# A nanobody interface with a bacterial HicB-like antitoxin

Target, a bacterial HicB-like antitoxin domain-containing protein: MKTVDAVADEIRFTTEWGGLIRYVFIPDPFVSEDVGHRVTRDEAISYVRENLERYRSEARAQHGDDSREKIVILARPSGEGGRSRLED

Starting nanobody (VHH), numbered sequentially along the chain: QVQLQESGGGLVQAGGSLRLSCAASGRLSDNDYVGWFRQAPGKEREFVATVRLKSGNIVYADFVKGRFTLSRDNAKNMVYLQMNSLKPEDTAVYYCGALLIFKAGGRWRSEWYWGQGTQVTVSS

A model of the two together, with the target as the first chain:
Amino acid sequence: MKTVDAVADEIRFTTEWGGLIRYVFIPDPFVSEDVGHRVTRDEAISYVRENLERYRSEARAQHGDDSREKIVILARPSGEGGRSRLED
Amino acid sequence: QVQLQESGGGLVQAGGSLRLSCAASGRLSDNDYVGWFRQAPGKEREFVATVRLKSGNIVYADFVKGRFTLSRDNAKNMVYLQMNSLKPEDTAVYYCGALLIFKAGGRWRSEWYWGQGTQVTVSS
């Protein structure tokens, strides 16, 4: 199921894991970095749609299957200190 | 780095209103998100609302259903949560959170920063 769209300058997709439907928001700098250059909104949507399972897996790994959080902003911690709201 | 300071919590009867404030000091960039989460005893901290500073776009959790409104004052680096039609299940500690998005080692990274929280108690 491909439910990828743009909200302002963010890419959003709807997915499911742990029995819960979730809305994942991808900050646009992450998409541009993954593509390797600046992209238009339509290019970002297309890239995420073509790589949807990769982004879904990244979001799922970030929050785990037991989390009840329906709104997920994709995070990429710097390796030491970053804490999602759900890690506490 | 950013420091976040919440205020405006308190005790209110069901159906009442409160306005929470979050003062952000330190550096924020257009890529950052600022918003509100809450945590009731024995429960996970849960998302309430955020704004993306670049676009001004606001996202609310489904349970908000028009009862809460997030707004901001960019000149003062303030973010607000107007809470109306409060219910006992809204009782929680409300945290201001900021997701800073930045380059580290040539890669885009992000980190969450949190305030100390403000208690909201809604009695029936």

The site centered on the target's strand residues Phe25, Pro27, Ile71 and Ile73. Around them lay the acidic Asp9, Glu10 and Asp28, a helix carrying Pro29, Phe30 and Glu33, and a loop running through Arg76 and Ser78. The binder's CDR1 and CDR2 faced the strands and their acidic rim, while CDR3 reached across to the helix and loop.

No binding was measured: every structure and outcome here is a prediction. Each step was compared with the working design, the best one up to that point.

## The strands and their rim

Step 1 made the CDR2 swaps Arg52→Glu, Ser55→Arg and Val59→Arg. Their predicted effect was to weaken binding greatly, and no reliable complex emerged. The binder's Arg52 had lain against target Glu10 and formed a salt bridge with Asp28, so a glutamate there would probably be repelled. Val59 had covered target Phe25 and Ile71, an unpromising place for a charge. Ser55 had only grazed the target.

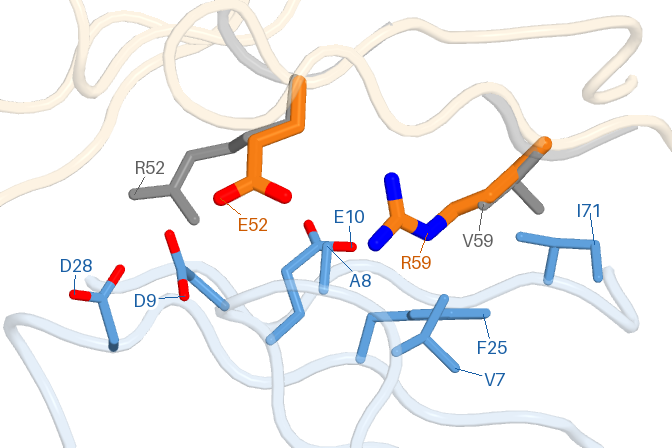
Val59→Arg and Arg52→Glu, overlaid on the earlier pose near target Glu10, Phe25, Asp28 and Ile71, with old side chains gray, new ones orange and target residues blue. The close-ups each come from a single predicted structure, whose polar contacts are dashed; only those that persist from model to model count as bonds in the text.

Step 2 combined Val59→Ala with Ser110→Trp in CDR3. The predicted outcome was a large loss of affinity, again without a dependable pose. Alanine would cover less of target Phe25 and Ile71. The binder's Ser110 had hydrogen-bonded to the backbone of target Arg76 through both its own backbone and its hydroxyl, and tryptophan could not replace that hydroxyl. Either swap might have been responsible.

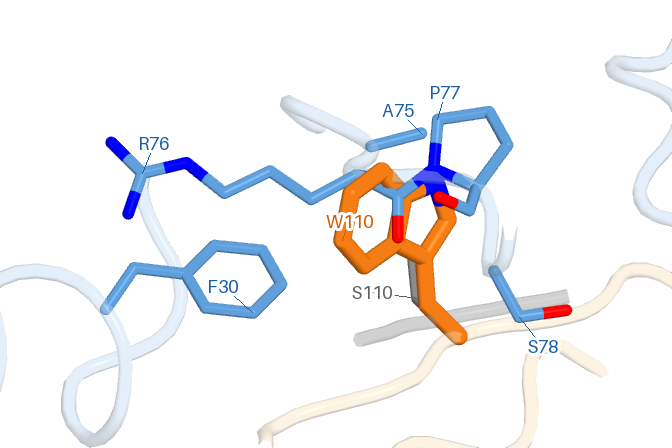
Ser110→Trp, overlaid on the earlier pose beside target Phe30, Ala75 and Arg76.

With step 3, Tyr33→Arg in CDR1 and Phe102→Gly in CDR3, the modelled binder held the target far less firmly. Tyr33 had hydrogen-bonded to target Glu10 and rested on Pro27 and Ile73. Arginine formed a salt bridge with Glu10 and touched Phe25 and Ile73, while glycine gave up Phe102's contact with target Ser78. The pose shifted, and the binder's Ser55 gained a hydrogen bond to target Asp9 as its Lys54 lost a salt bridge to Asp28. The new polar contacts evidently did not make up for what was lost.

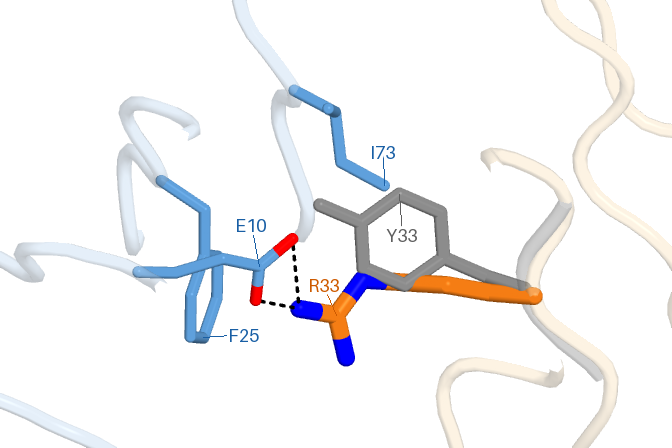
Tyr33→Arg near target Glu10, Phe25 and Ile73, with the old binder overlaid on the new pose.

Step 4 introduced Tyr33→Asp, Lys54→Gly and Val59→Leu. Predicted affinity went down sharply, and the binder could not be placed with confidence. Aspartate would put a negative charge beside target Glu10, and glycine removed the side chain that had paired with target Asp28, so both probably suited the acidic rim poorly. Leucine kept position 59 nonpolar, but its own effect could not be separated out.

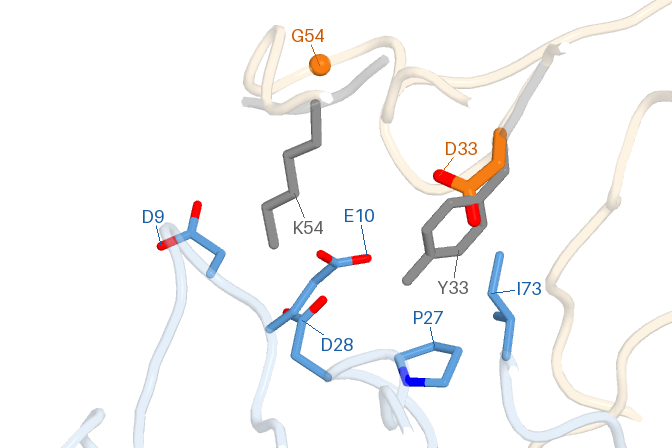
Tyr33→Asp and Lys54→Gly, overlaid on the earlier pose near target Glu10, Asp28 and Ile73.

## CDR3 along the helix and loop

Following step 5, Arg107→Lys, Arg109→Met and Trp112→Ser, the binder was expected to bind about as tightly as the working design, which was retained. Arg107's salt bridge to target Glu33 dwindled to a glancing contact. Met109 kept the contact with target Ser78 but not Arg76, and Ser112 lost tryptophan's faint touch on target Ile73. These CDR3 contacts seemed dispensable, unless gains and losses had cancelled.

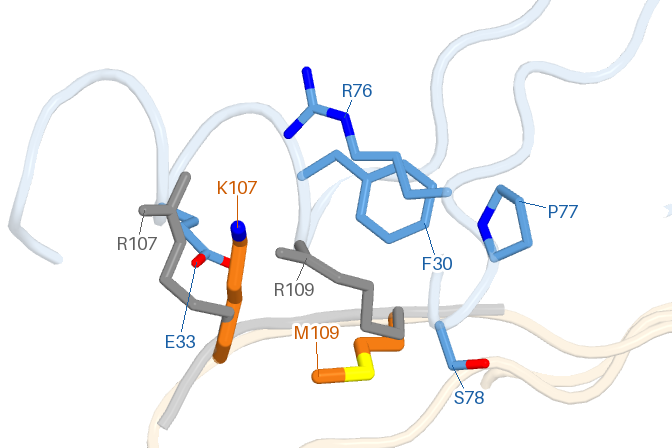
Arg109→Met and Arg107→Lys beside target Glu33, Arg76 and Ser78.

In the presence of Tyr33→Asp, Arg107→His and Arg109→Tyr, step 6, modelled binding appeared greatly diminished. His107 hydrogen-bonded to target Glu33, and Tyr109 lay along target Arg76, Pro77 and Ser78. Asp33, however, only skimmed target Ile73. The binder's Val59 and Leu99 lost hold of target Ile71 and Ile73, and Lys54 lost its salt bridge, although framework Phe47 reached Ile73. Since positions 107 and 109 had just tolerated other swaps, Asp33 was the likeliest cause.

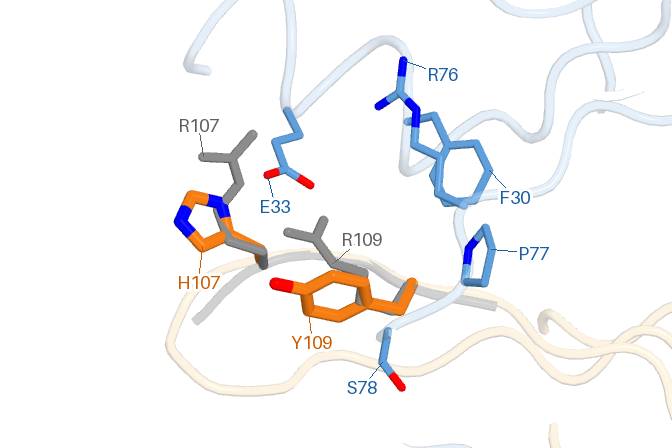
Arg109→Tyr and Arg107→His beside target Glu33, Arg76, Pro77 and Ser78.

Step 7 brought Arg52→His, Arg107→Leu and Ser110→His, which were predicted to weaken binding severely. No trustworthy pose was found. The binder had given up the arginines that paired with target Asp28 and Glu33, along with the hydroxyl that bonded to target Arg76. Step 5 suggested that the Glu33 salt bridge was the least important of these.

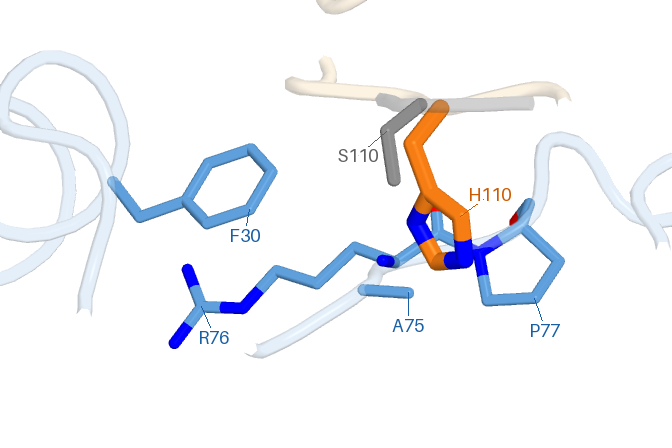
Ser110→His, overlaid on the earlier pose near target Phe30, Ala75 and Arg76.

For step 8, Lys54→Arg, Leu99→Phe and Arg109→Met, the predicted outcome was a gain of affinity, and all three swaps entered the working design. Leu99 in CDR3 had touched target Ile73, and phenylalanine covered both Ile73 and Ala75. Arg54 preserved the salt bridge to target Asp28, and Met109 again rested on target Ser78. The binder's Asn57 gained a hydrogen bond to target Glu10 and its Ile101 reached Pro29, while its Tyr33 left Pro27. Broader nonpolar coverage by Phe99 was a plausible explanation, though it was not tested alone.

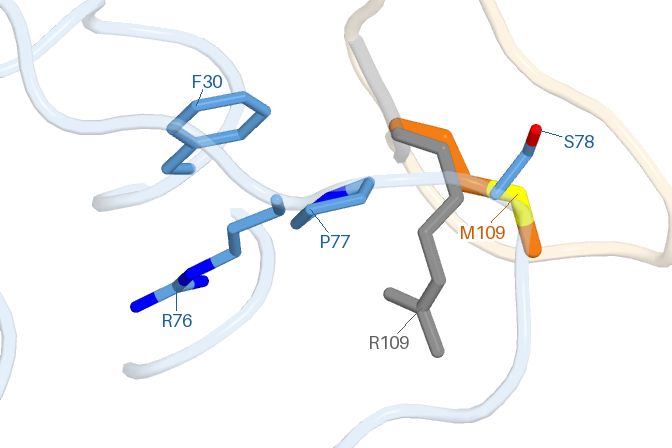
Arg109→Met beside target Arg76, Pro77 and Ser78.

## Around Ile73 and Arg76

With step 9, Phe99→Arg and Glu111→Val, the binder was predicted to hold the target much less firmly and had no well-defined pose. By then the binder's Glu111 only brushed target Pro77 and Ser78, so it had little contact to lose. Placing a charge against nonpolar target Ile73 and Ala75 was the more probable problem.

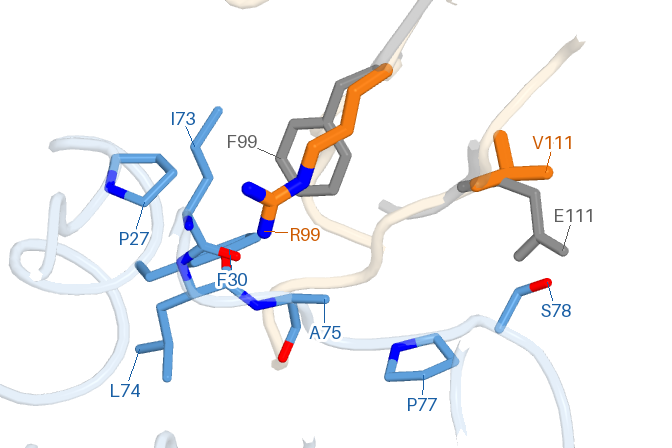
Phe99→Arg and Glu111→Val, overlaid on the earlier pose near target Ile73, Ala75, Pro77 and Ser78.

Step 10 combined Phe99→Lys, Trp108→Tyr and Ser110→Arg. Predicted affinity fell steeply, leaving no credible complex. The binder's Trp108 had lain over target Pro29, Phe30 and Glu33, with a backbone hydrogen bond to Glu33. Tyrosine kept an aromatic ring there, but the other swaps put a charge on the nonpolar patch and a long side chain where serine had bonded to target Arg76.

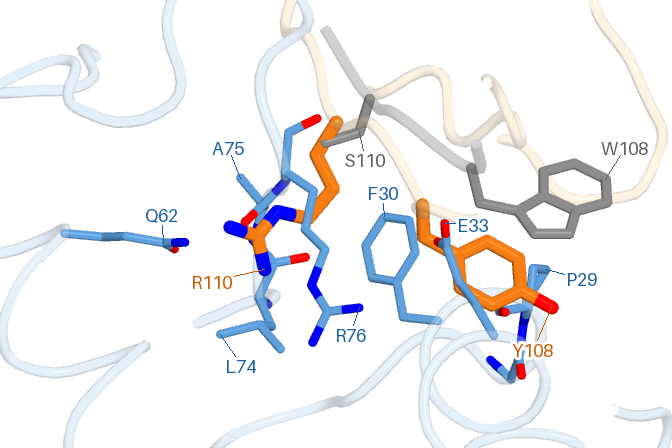
Trp108→Tyr and Ser110→Arg, overlaid on the earlier pose near target Pro29, Phe30, Glu33 and Arg76.

Following step 11, Trp108→Tyr, Met109→Ser and Ser110→Ala, the binder was expected to bind far less tightly. Tyr108 kept the helix contacts and added target Leu86, and Ser109 still touched target Ser78. Ala110 met target Phe30 and retained the backbone bond to Arg76, but lacked the hydroxyl bond. The binder's Ile101 came away from target Pro27 and Phe30, while Phe99 reached Pro27 and Phe102 reached Ser84 and Arg85. The missing hydroxyl and Ile101's lost contacts may have mattered, but the contacts did not fully explain so large a drop.

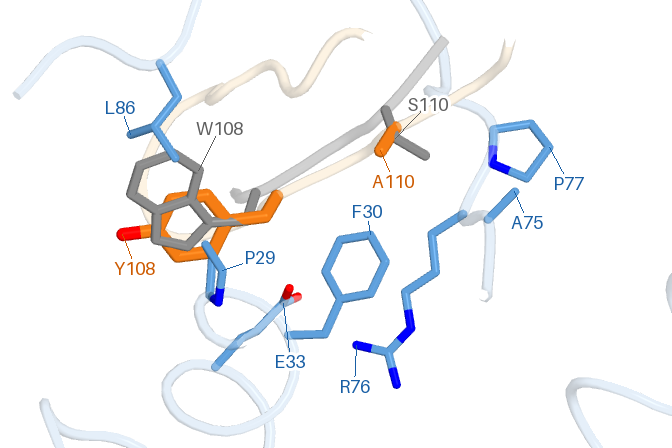
Trp108→Tyr and Ser110→Ala beside target Pro29, Phe30, Glu33, Arg76 and Leu86.

In the presence of Tyr33→Ile and Glu111→Met, step 12, modelled binding appeared enhanced, and both swaps joined the working design. Ile33 kept the contact with target Ile73 but gave up the hydrogen bond to Glu10. Met111 settled against target Gly82, where glutamate had made only faint contact with the loop. CDR2 also changed partners: Arg52 and Arg54 lost their salt bridges to target Asp28, and Asn57 lost its bond to Glu10. Instead, Arg52 paired with target Glu10 and the Ser55 backbone bonded to Asp9. The smaller residue at 33 may have freed Glu10 for Arg52, though either swap could have supplied the gain.

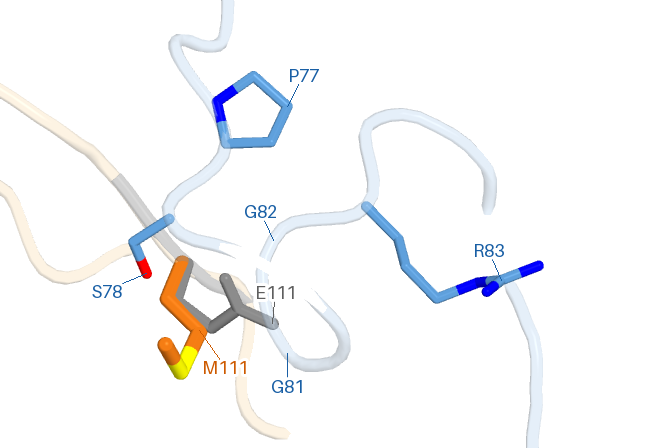
Glu111→Met beside target Pro77, Ser78 and Gly82.

Step 13 made Phe99→Ile and Ser110→Thr. The predicted effect was much weaker binding, with no reliable placement on the target. Isoleucine was nonpolar but might not span target Ile73 and Ala75 as the ring had. Threonine kept a hydroxyl, yet its extra methyl might crowd the backbone of target Arg76. Shape seemed to matter at one or both positions.

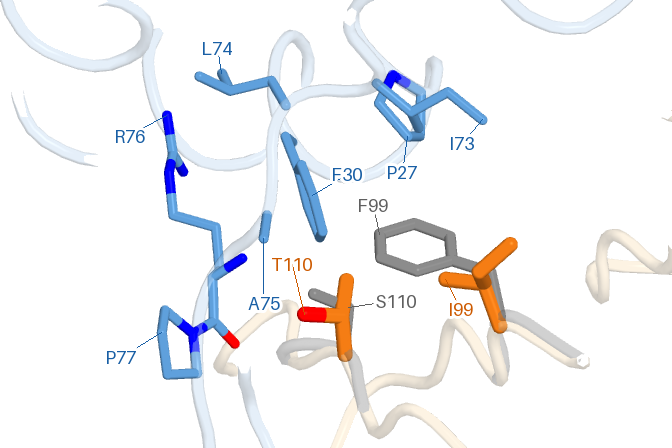
Ser110→Thr and Phe99→Ile, overlaid on the earlier pose near target Ile73, Ala75 and Arg76.

## The acidic rim and the CDR3 contacts

For step 14, Arg52→Tyr, Arg54→Lys and Phe99→Leu, the predicted outcome was a large loss of affinity. Tyr52 lost the salt bridge to target Glu10 and only grazed Asp28 and Pro29. Lys54 paired with target Asp28 where arginine had rested on Asp9, and the binder's Ser55 lost its bond to Asp9. Leu99 made little contact around target Ile73. Two swaps restored starting residues, which made Tyr52 a suspect, although they also undid part of step 8.

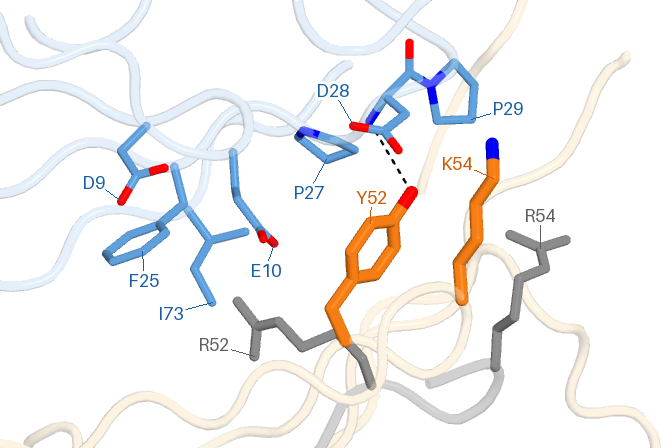
Arg52→Tyr and Arg54→Lys near target Asp9, Glu10, Asp28 and Pro29.

With step 15, Ser55→Asp and Ser110→Asp, the modelled binder held the target far less firmly, and its pose was uncertain. The binder's Ser55 had bonded to target Asp9, which would probably repel another carboxylate. At 110, a charged aspartate could not donate a hydrogen bond to the backbone of target Arg76 as serine could.

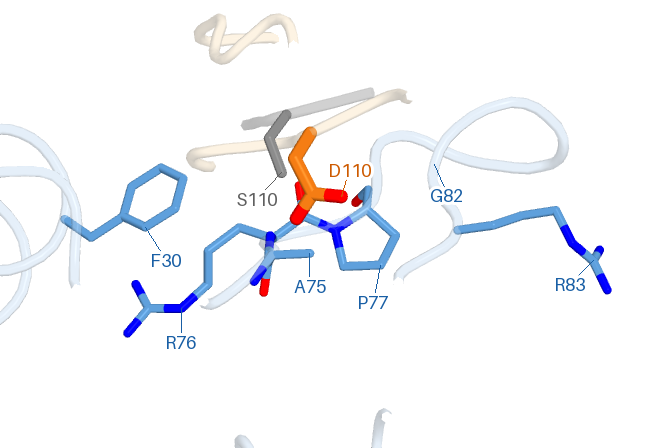
Ser110→Asp, overlaid on the earlier pose near target Ala75, Arg76 and Pro77.

Step 16 paired Phe99→Arg with Met109→Tyr. Predicted affinity dropped sharply, and the pose shifted. Arg99 scarcely reached target Ile73, and Tyr109 left target Ser78 for a faint contact with Gln62. The binder's Arg52 and Val59 no longer lay against target Glu10 and Ile71. As in steps 9 and 10, a charge at 99 probably fitted the nonpolar patch poorly.

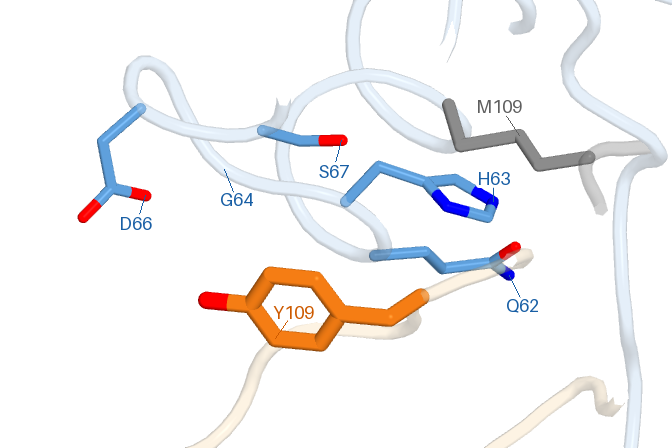
Met109→Tyr near target Gln62, with the old binder overlaid on the new pose.

## The whole interface

The best design came from step 12. It carried Tyr33→Ile, Lys54→Arg, Leu99→Phe, Arg109→Met and Glu111→Met, had a confidently modelled interface, and was predicted to bind better than the starting nanobody.

Final sequence: QVQLQESGGGLVQAGGSLRLSCAASGRLSDNDIVGWFRQAPGKEREFVATVRLRSGNIVYADFVKGRFTLSRDNAKNMVYLQMNSLKPEDTAVYYCGAFLIFKAGGRWMSMWYWGQGTQVTVSS

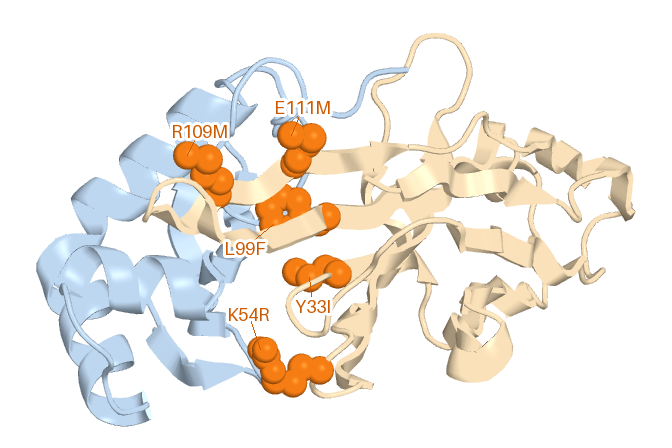
The final complex, with the target pale blue, the binder pale orange and side chains that differ from the start as orange spheres.

The predictions favored nonpolar coverage of the target's strands: binder Ile33 and Phe99 on Ile73, with the ring extending to Ala75, and Val59 and Phe47 on Ile71. The binder's Ile101 and Trp108 carried that coverage onto target Pro27, Pro29 and Phe30, and its framework Phe37, Arg45 and Trp114 met target Leu86. At the rim, the predictions favored binder Arg52 beside target Glu10, with Arg54 and Ser55 near Asp9. Along the target's loop they favored Ser110, small and able to hydrogen-bond to the Arg76 backbone, flanked by methionines.

The swaps to avoid appeared to be charges at binder positions 33, 59 and 99, acids facing the acidic rim, and replacements of Arg52 or Ser110. Positions 107, 109 and 112 looked more forgiving. Because every step combined swaps, these preferences remained inferences from recurring patterns.